Interviewer: What surface of the target does the binder cover?

Designer: The binder, a nanobody, covers mainly a helix near the C-terminus of an HD domain-containing protein, where hydrophobic side chains lie among polar and charged ones. All structures and binding effects here come from computation, not measurement.

Interviewer: The target sequence is: MLVTYTGKAFDYNNITKESICVDDIAHSLAHINRFVGHSSRPYSVGEHVLWCLYMAKELGYSTRLQLLTLIHDFEEAYTGDCPTPLKVLLPEFSVIAKKVENAIYEHIGIEPPTAEEKYLIKRIDLTMLAIEMRDLTLHAYHEFVDEHTYTDFLNSPNFDLNNVTFNIPRTLSMSVKHSYHQLMLELTLEGEK

The starting nanobody, numbered sequentially along its chain, is: QVQLQESGGGLVQAGGSLRLSCAASGTTRPIQIMGWYRQAPGKERELVAGILLEGYTKYADSVKGRFTISRDNAKNTVYLQMNSLKPEDTAVYYCAVFIPPEDGKGPLERYWGQGTQVTVSS

This is the structural model for those sequences.
């Protein structure tokens, strides 16, 4: 039984839409570092999803696709960030992560992404990975660049992760929460744009 | 069955103020989003303002700084304080509420009020 930031009990043996709290997600993501903490500076899942959202906005993605992009790693608030090389060795981890993901869509009241939407979110996610590898690790980031990469963002001065001023966990938590609520209001009140 | 009752409309001089109210009844499910829309003669209905259960708000650009949306969650009631009214604010104002489906699956369900007339004279 996990007790979350807001004091809510989370039972991994009984994951439902009632288990989910967006305040807990925003707080947790701001404190979970990517790359198992091996990046040159602290780099949270919270910061990652905000960069992904910024890219989605620059690409002119619909409100629905922006929301789906923001929330695409929200299940990590309950599972932690597990790198792909380790995750492939732990199939039961992926089963639990999928249950959390589904509970999040049910809690939010939004349809899960279509195959096309998943592809578009993955393009953003992999483009951000290349930028993250370039700026925050010793990886040869070109190994993560392919024909699906948004190379204009890879070359953009607006995506310089070494010059970031909002990586403080409280600020990131508030930004994730505010972005989520504004996208939910926009989508619900004005529909898909 | 969800029912919405708007009140507070009427005739007012330009520069004046009105406060609209909308009370929702007939549900025990929490109302996630409440909002106000308006429709002027010959125009399409447009969003005026919306508010989440958590208090986050969104306003149409044309009303920012003049209108304030608020809600009383204990009464399932949403309010629209309209200040500095202009003739172009003349419209039928509709309350809307957005509620999770009973089975918890799928998009929020939208329910409309009957509308209340606001007329701003020059």
């Amino acid at each position: 039984m996990l007790v979350t930031y807001t004091g809510k009990a989370f039972d991994y043996n009984n994951i439902t839409k009632e288990s989910i709290c967006v305040d807990d997600i925003a707080h947790s993501l701001a404190h979970i570092n990517r790359f198992v903490g091996h990046s040159s500076r602290p780099y949270s899942v919270g910061e990652h999803v905000l960069w992904c959202l910024y890219m989605a906005k620059e690409l002119g993605y619909s409100t629905r696709l922006q929301l789906l992009t923001l929330i695409h790693d929200f299940e990590e608030a309950y599972t932690g960030d597990c790198p792909t090389p380790l995750k492939v060795l732990l199939p039961e981890f992926s089963v639990i992560a999928k249950k959390v993901e589904n509970a999040i869509y049910e809690h939010i009241g939004i349809e899960p992404p279509t195959a096309e939407e998943k592809y578009l979110i993955k393009r953003i996610d992999l483009t951000m990975l290349a930028i993250e590898m370039r700026d925050l690790t010793l990886h040869a980031y070109h190994e993560f660049v392919d024909e699906h990469t948004y190379t204009d963002f890879l070359n953009s001065p607006n995506f310089d992760l070494n010059n970031v001023t909002f990586n403080i966990p409280r600020t990131l938590s508030m930004s994730v929460k505010h972005s989520y609520h504004q996208l939910m209001l926009e989508l619900t009140l004005e529909g898909e744009k | 069955q969800v029912q919405l009752q708007e009140s507070g409309g009427g005739l007012v001089q330009a520069g004046g103020s009105l406060r609209l109210s909308c009370a929702a009844s007939g549900t025990t499910r929490p109302i996630q989003i409440m909002g106000w829309y308006r429709q002027a003669p010959g125009k399409e209905r447009e969003l005026v303002a919306g508010i989440l259960l958590e208090g986050y708000t969104k306003y149409a650009d044309s009303v920012k700084g003049r209108f304030t949306i608020s809600r009383d969650n204990a009464k399932n009631t949403v309010y629209l304080q309209m200040n500095s009214l202009k003739p172009e604010d003349t419209a039928v104002y509709y309350c809307a509420v957005f509620i999770p489906p009973e089975d918890g699956k799928g998009p929020l369900e939208r329910y409309w009020g009957q509308g209340t007339q606001v007329t701003v004279s020059s």

What happens with Ile51 to Lys in the binder's CDR2?

Designer: The mutation is computed to be unfavorable. Ile51 grazes target Leu185, while lysine keeps no consistent contact. A charge may suit this position less well than a hydrophobic group.

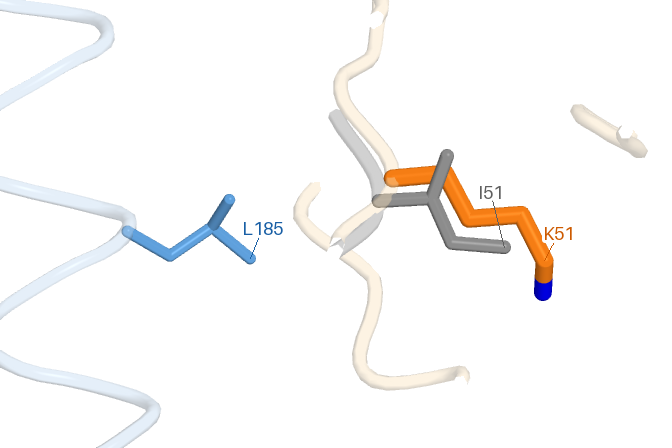
Ile51 to Lys near target Leu185, with the old side chain gray, the new one orange and target residues blue. Only one of the repeated predictions is pictured each time, with dashes for its possible hydrogen bonds; the text counts only contacts that most of the models share.

Interviewer: And next door, Gly50 to Ser?

Designer: This design is expected to be a much weaker binder. Gly50 lies just against target Leu185 and Leu189, and with serine there is no reliable predicted placement. Possibly even a small side chain lacks room.

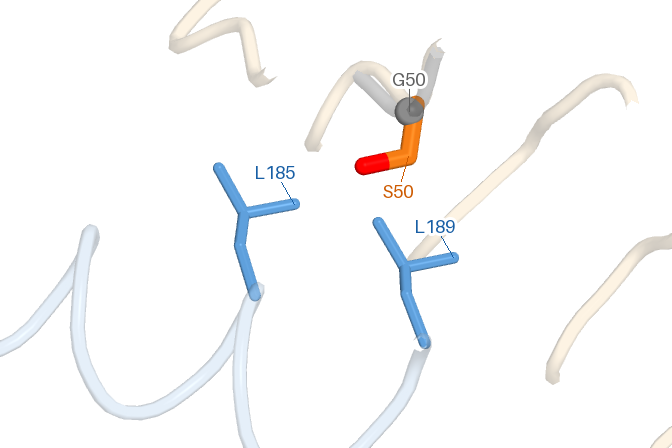
Gly50 to Ser, laid onto the earlier design's pose, with target Leu185 and Leu189.

Interviewer: What about Thr57 to Tyr, also in CDR2?

Designer: It is computed to be neutral. Thr57's backbone hydrogen bond to target Gln182 gives way to glancing contacts with Gln182 and Leu185, and binder Lys58 stops resting against Leu185. That hydrogen bond seems dispensable, and the starting design remains the running best.

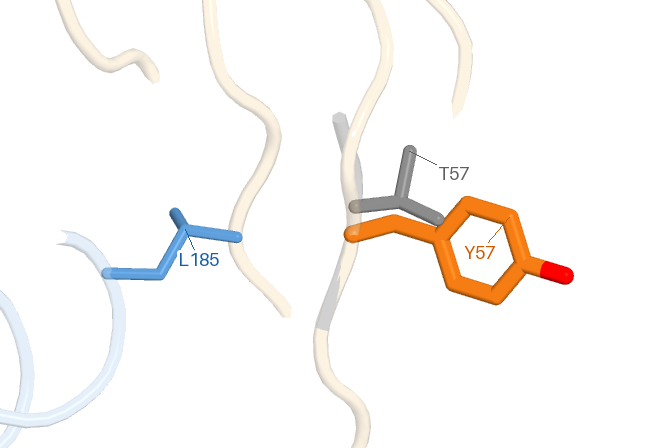
Thr57 to Tyr beside target Leu185.

Interviewer: How does Gly50 to Thr fare?

Designer: It is computed to be strongly unfavorable. The light contact with the target's leucines gives way to an uncertain binding arrangement. Threonine is branched and larger than serine, so crowding could explain both results.

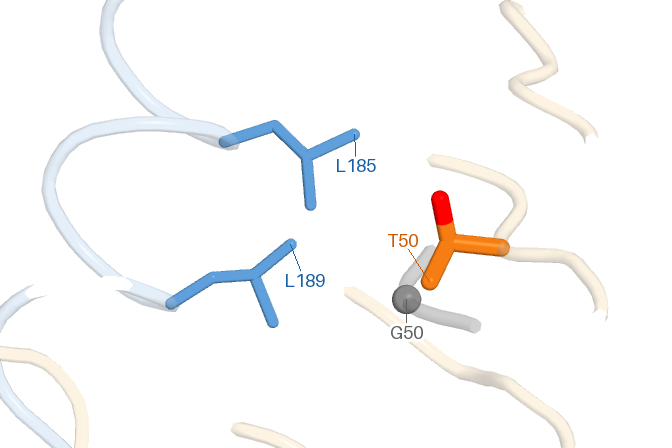
Gly50 to Thr with target Leu185 and Leu189.

Interviewer: In CDR1, what does Ile33 to Phe do?

Designer: A much weaker binder is expected. Ile33 nestles against target Leu185, Thr188 and Leu189, whereas the phenylalanine design cannot be placed with confidence. The ring is hydrophobic too, but probably too bulky.

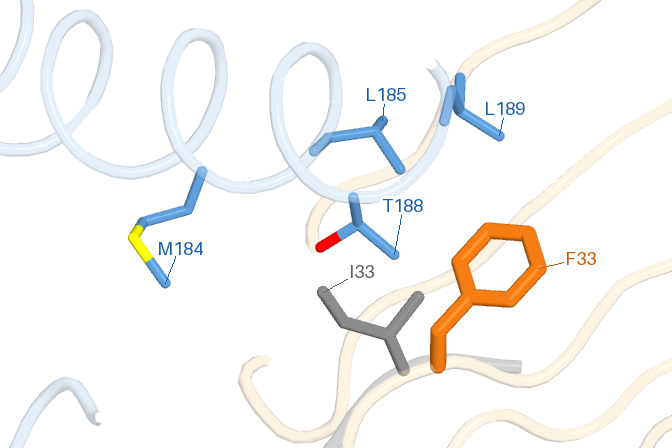
Ile33 to Phe with target Met184, Leu185, Thr188 and Leu189.

Interviewer: And Gly106 to Ser in CDR3?

Designer: Predicted binding is essentially unchanged. Glycine skims target Gly109, Ile110 and Glu111. Serine presses against Gly109 and Ile110 and hydrogen bonds to the backbone of Ile110 and Glu111. Those bonds may merely replace ones to water, and the mutation is not kept.

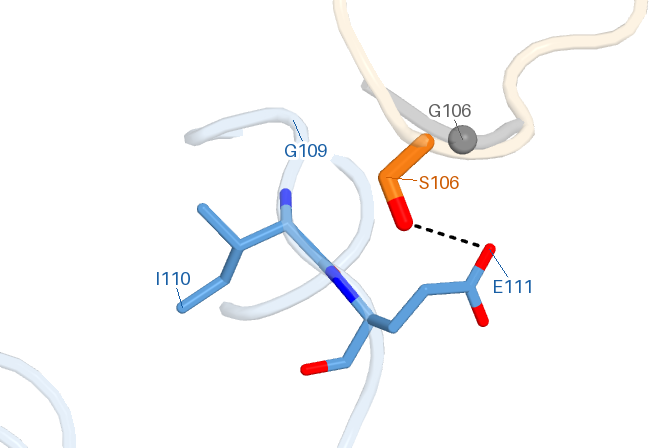
Gly106 to Ser with target Gly109, Ile110 and Glu111.

Interviewer: What about Ile33 to Trp?

Designer: That is computed to be highly unfavorable. Isoleucine's fit against the target helix is replaced by no dependable arrangement. As with phenylalanine, the space looks too tight for an aromatic ring.

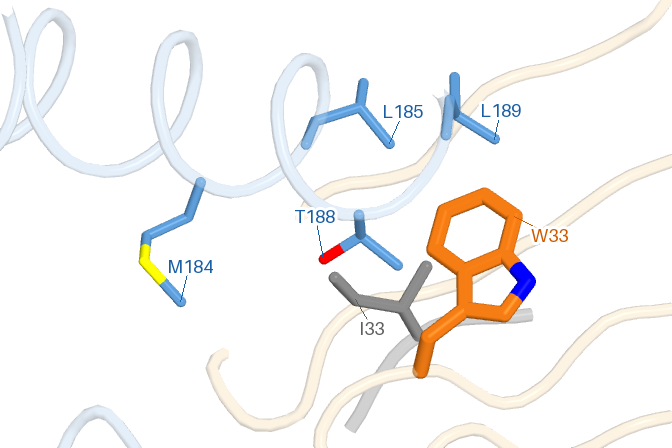
Ile33 to Trp with target Met184, Leu185, Thr188 and Leu189.

Interviewer: And Ile51 to Tyr?

Designer: This design is expected to bind about as well as the running best. Tyrosine grazes target Leu185 just as isoleucine does. Elsewhere, gains and losses appear to cancel: binder Phe98 and Arg110 reach target Glu192, for example, while binder Ile33 loses target Leu189. Ile51 stays, but tolerance of a large ring suggests lysine's problem is charge more than size.

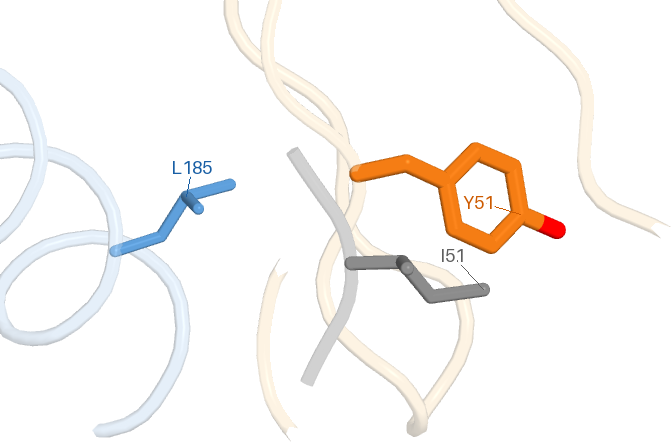
Ile51 to Tyr near target Leu185.

Interviewer: What comes of Lys58 to Arg in CDR2?

Designer: The mutation is computed to be favorable, and this design becomes the running best. Both side chains lie along target Leu185 and Glu186 and form a salt bridge with Glu190, though arginine packs less against Glu190. The contacts alone don't explain the gain, but arginine's broad guanidinium group may suit this acidic patch better.

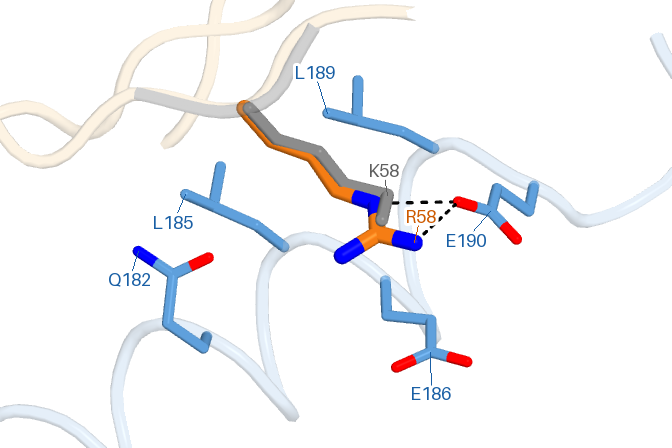
Lys58 to Arg with target Gln182, Leu185, Glu186, Leu189 and Glu190.

Interviewer: What if Ile33 to Val is combined with Pro107 to Arg and Leu108 to Pro in CDR3?

Designer: The result is expected to be a stronger binder, and all three mutations carry forward. Val33 keeps isoleucine's contacts. Pro107 only brushes target Gly109 and Glu111, whereas Arg107 lies against target Leu187 and hydrogen bonds to its backbone. Binder Pro108 gives up leucine's faint contacts with target Gly109 and Thr188, and binder Arg58 gains contact with target Leu189. Since the mutations arrive together, none can take the credit alone.

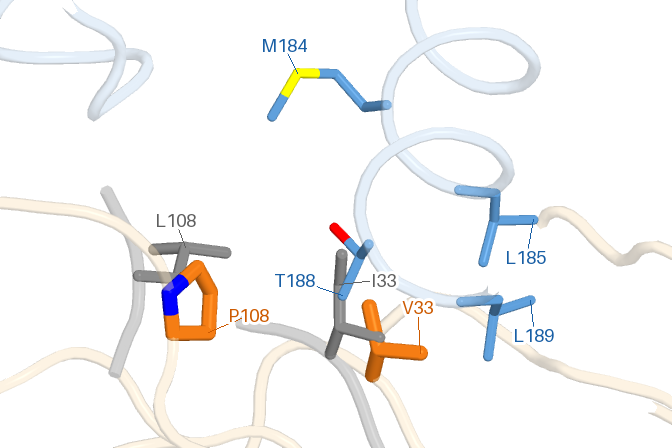
Ile33 to Val and Leu108 to Pro with target Met184, Leu185, Thr188 and Leu189.

Interviewer: Back in CDR2, how does Glu54 to His do?

Designer: It is computed to be unfavorable, so glutamate stays. Glu54 rests against target His181, and histidine does not hold that contact. An acidic group may be the better partner for the target's imidazole ring.

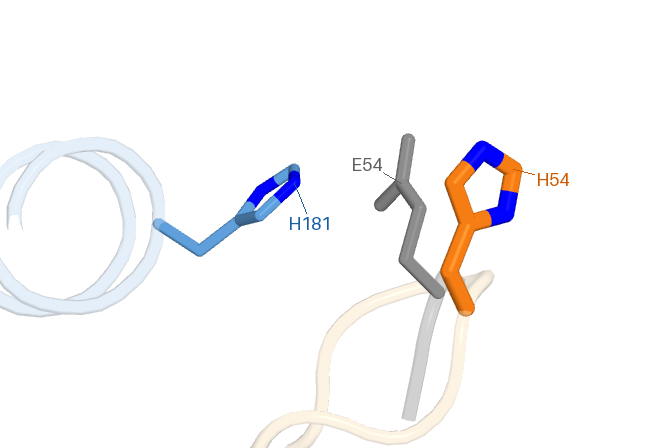
Glu54 to His near target His181.

Interviewer: And Leu52 to Ser in the same loop?

Designer: A stronger binder is expected, making this the running best. Leucine sits against target His181 and Leu185, while serine only grazes Leu185, and binder Arg58 now lies against target Glu190. The lost packing doesn't explain a gain, though a smaller residue might let the loop settle more comfortably.

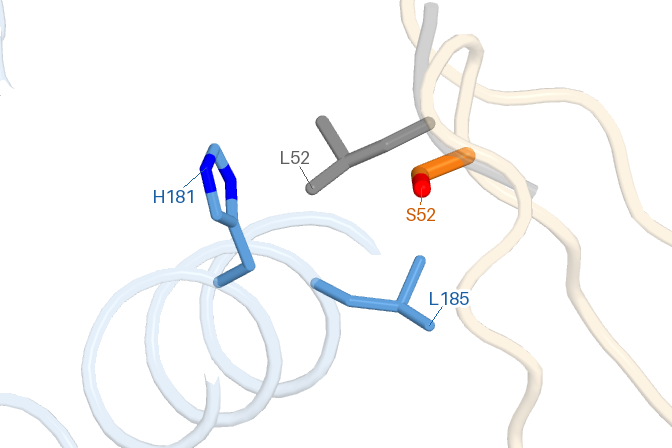
Leu52 to Ser with target His181 and Leu185.

Interviewer: What about Gly50 to Ile, Arg58 to His and Gly106 to Ser together?

Designer: The combination is computed to be very unfavorable, leaving no trustworthy model of the complex. Isoleucine adds bulk beside the target's leucines, and the shorter, mostly neutral histidine replaces an arginine that by now forms salt bridges with target Glu186 and Glu190. Either could be responsible. Ser106 is a less likely cause, being neutral on its own earlier.

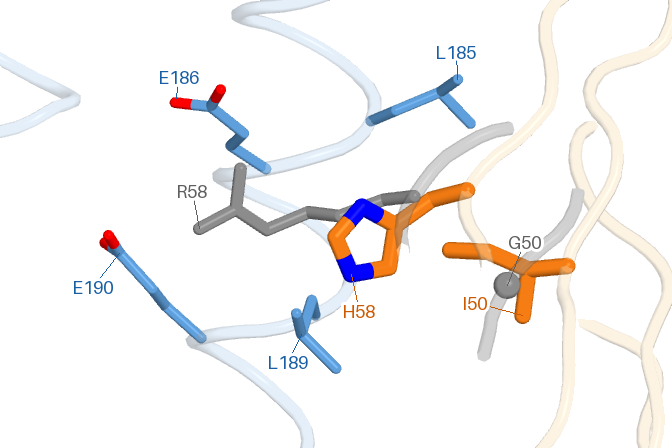
Arg58 to His and Gly50 to Ile with target Leu185, Glu186, Leu189 and Glu190.

Interviewer: How about Phe98 to Tyr in CDR3?

Designer: It is computed to be neutral, and Phe98 stays. Either ring covers target Thr188 and Leu189, so the hydroxyl seems to add little. Binder Leu47 and Arg58 lose their contacts with target Glu190, including the salt bridge, without an evident net cost.

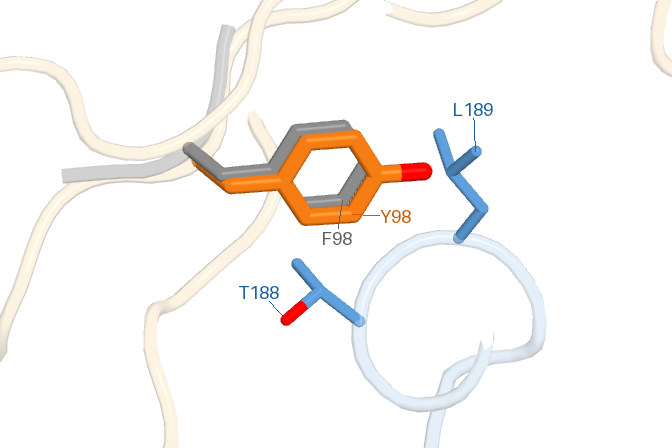
Phe98 to Tyr with target Thr188 and Leu189.

Interviewer: And Gly50 to Asp with Tyr56 to Ile, in CDR2, plus Phe98 to Tyr?

Designer: This design is expected to be a far weaker binder, and its position on the target is unresolved. Aspartate would put a charge beside the target's leucines, and isoleucine removes a ring that lies against target His178, His181 and Gln182. Tyr98 is tolerated alone, but the other two effects cannot be separated.

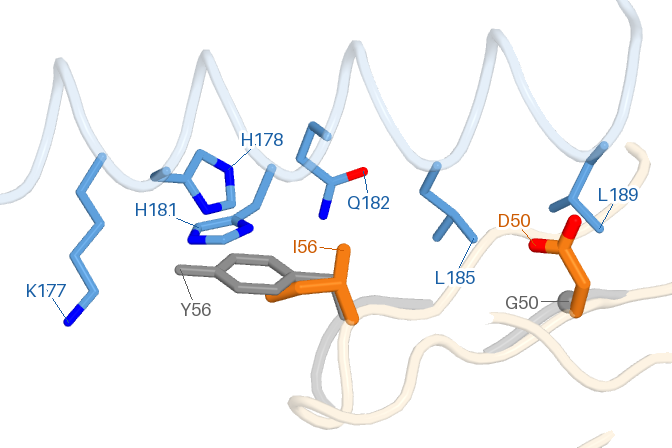
Tyr56 to Ile and Gly50 to Asp, laid onto the earlier design's pose, with target Lys177, His178, His181, Gln182, Leu185 and Leu189.

Interviewer: Which design is best overall?

Designer: The one carrying Ile33 to Val, Leu52 to Ser, Lys58 to Arg, Pro107 to Arg and Leu108 to Pro. It is expected to be a much stronger binder than the start, and its interface is confidently predicted.

Its sequence is: QVQLQESGGGLVQAGGSLRLSCAASGTTRPIQVMGWYRQAPGKERELVAGISLEGYTRYADSVKGRFTISRDNAKNTVYLQMNSLKPEDTAVYYCAVFIPPEDGKGRPERYWGQGTQVTVSS

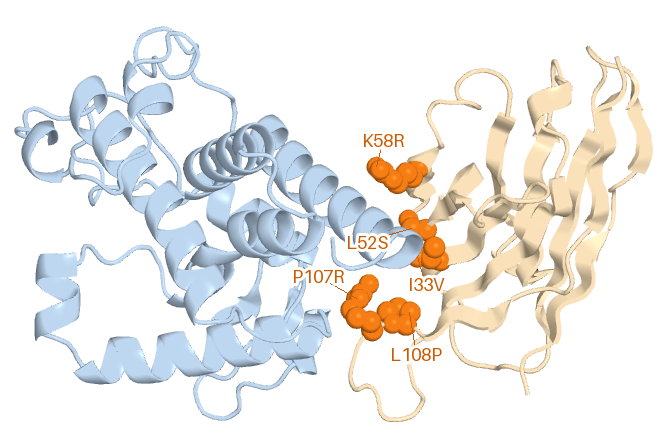
The final complex, with the target pale blue, the binder pale orange and side chains that differ from the start as orange spheres.

Interviewer: What does this target want from a binder?

Designer: The predictions favor a close hydrophobic fit over target Leu185, Thr188 and Leu189, using valine or isoleucine at binder position 33, an aromatic ring at 98 and glycine at 50. In the framework, Leu47 adds packing and Tyr37 hydrogen bonds to the backbone of target Leu189.

Around that core, they favor binder Arg58 facing target Glu186 and Glu190, binder Glu54 and Tyr56 beside target His181, and a small serine at 52. In the final model, binder Arg107 also hydrogen bonds to target Thr188 and the backbone of target Ile108, and binder Gly104's backbone bonds to target Lys17, though neither contribution is isolated.

The predictions argue against aromatic bulk at binder position 33, lysine at 51, histidine at 54 and every side chain tried at 50.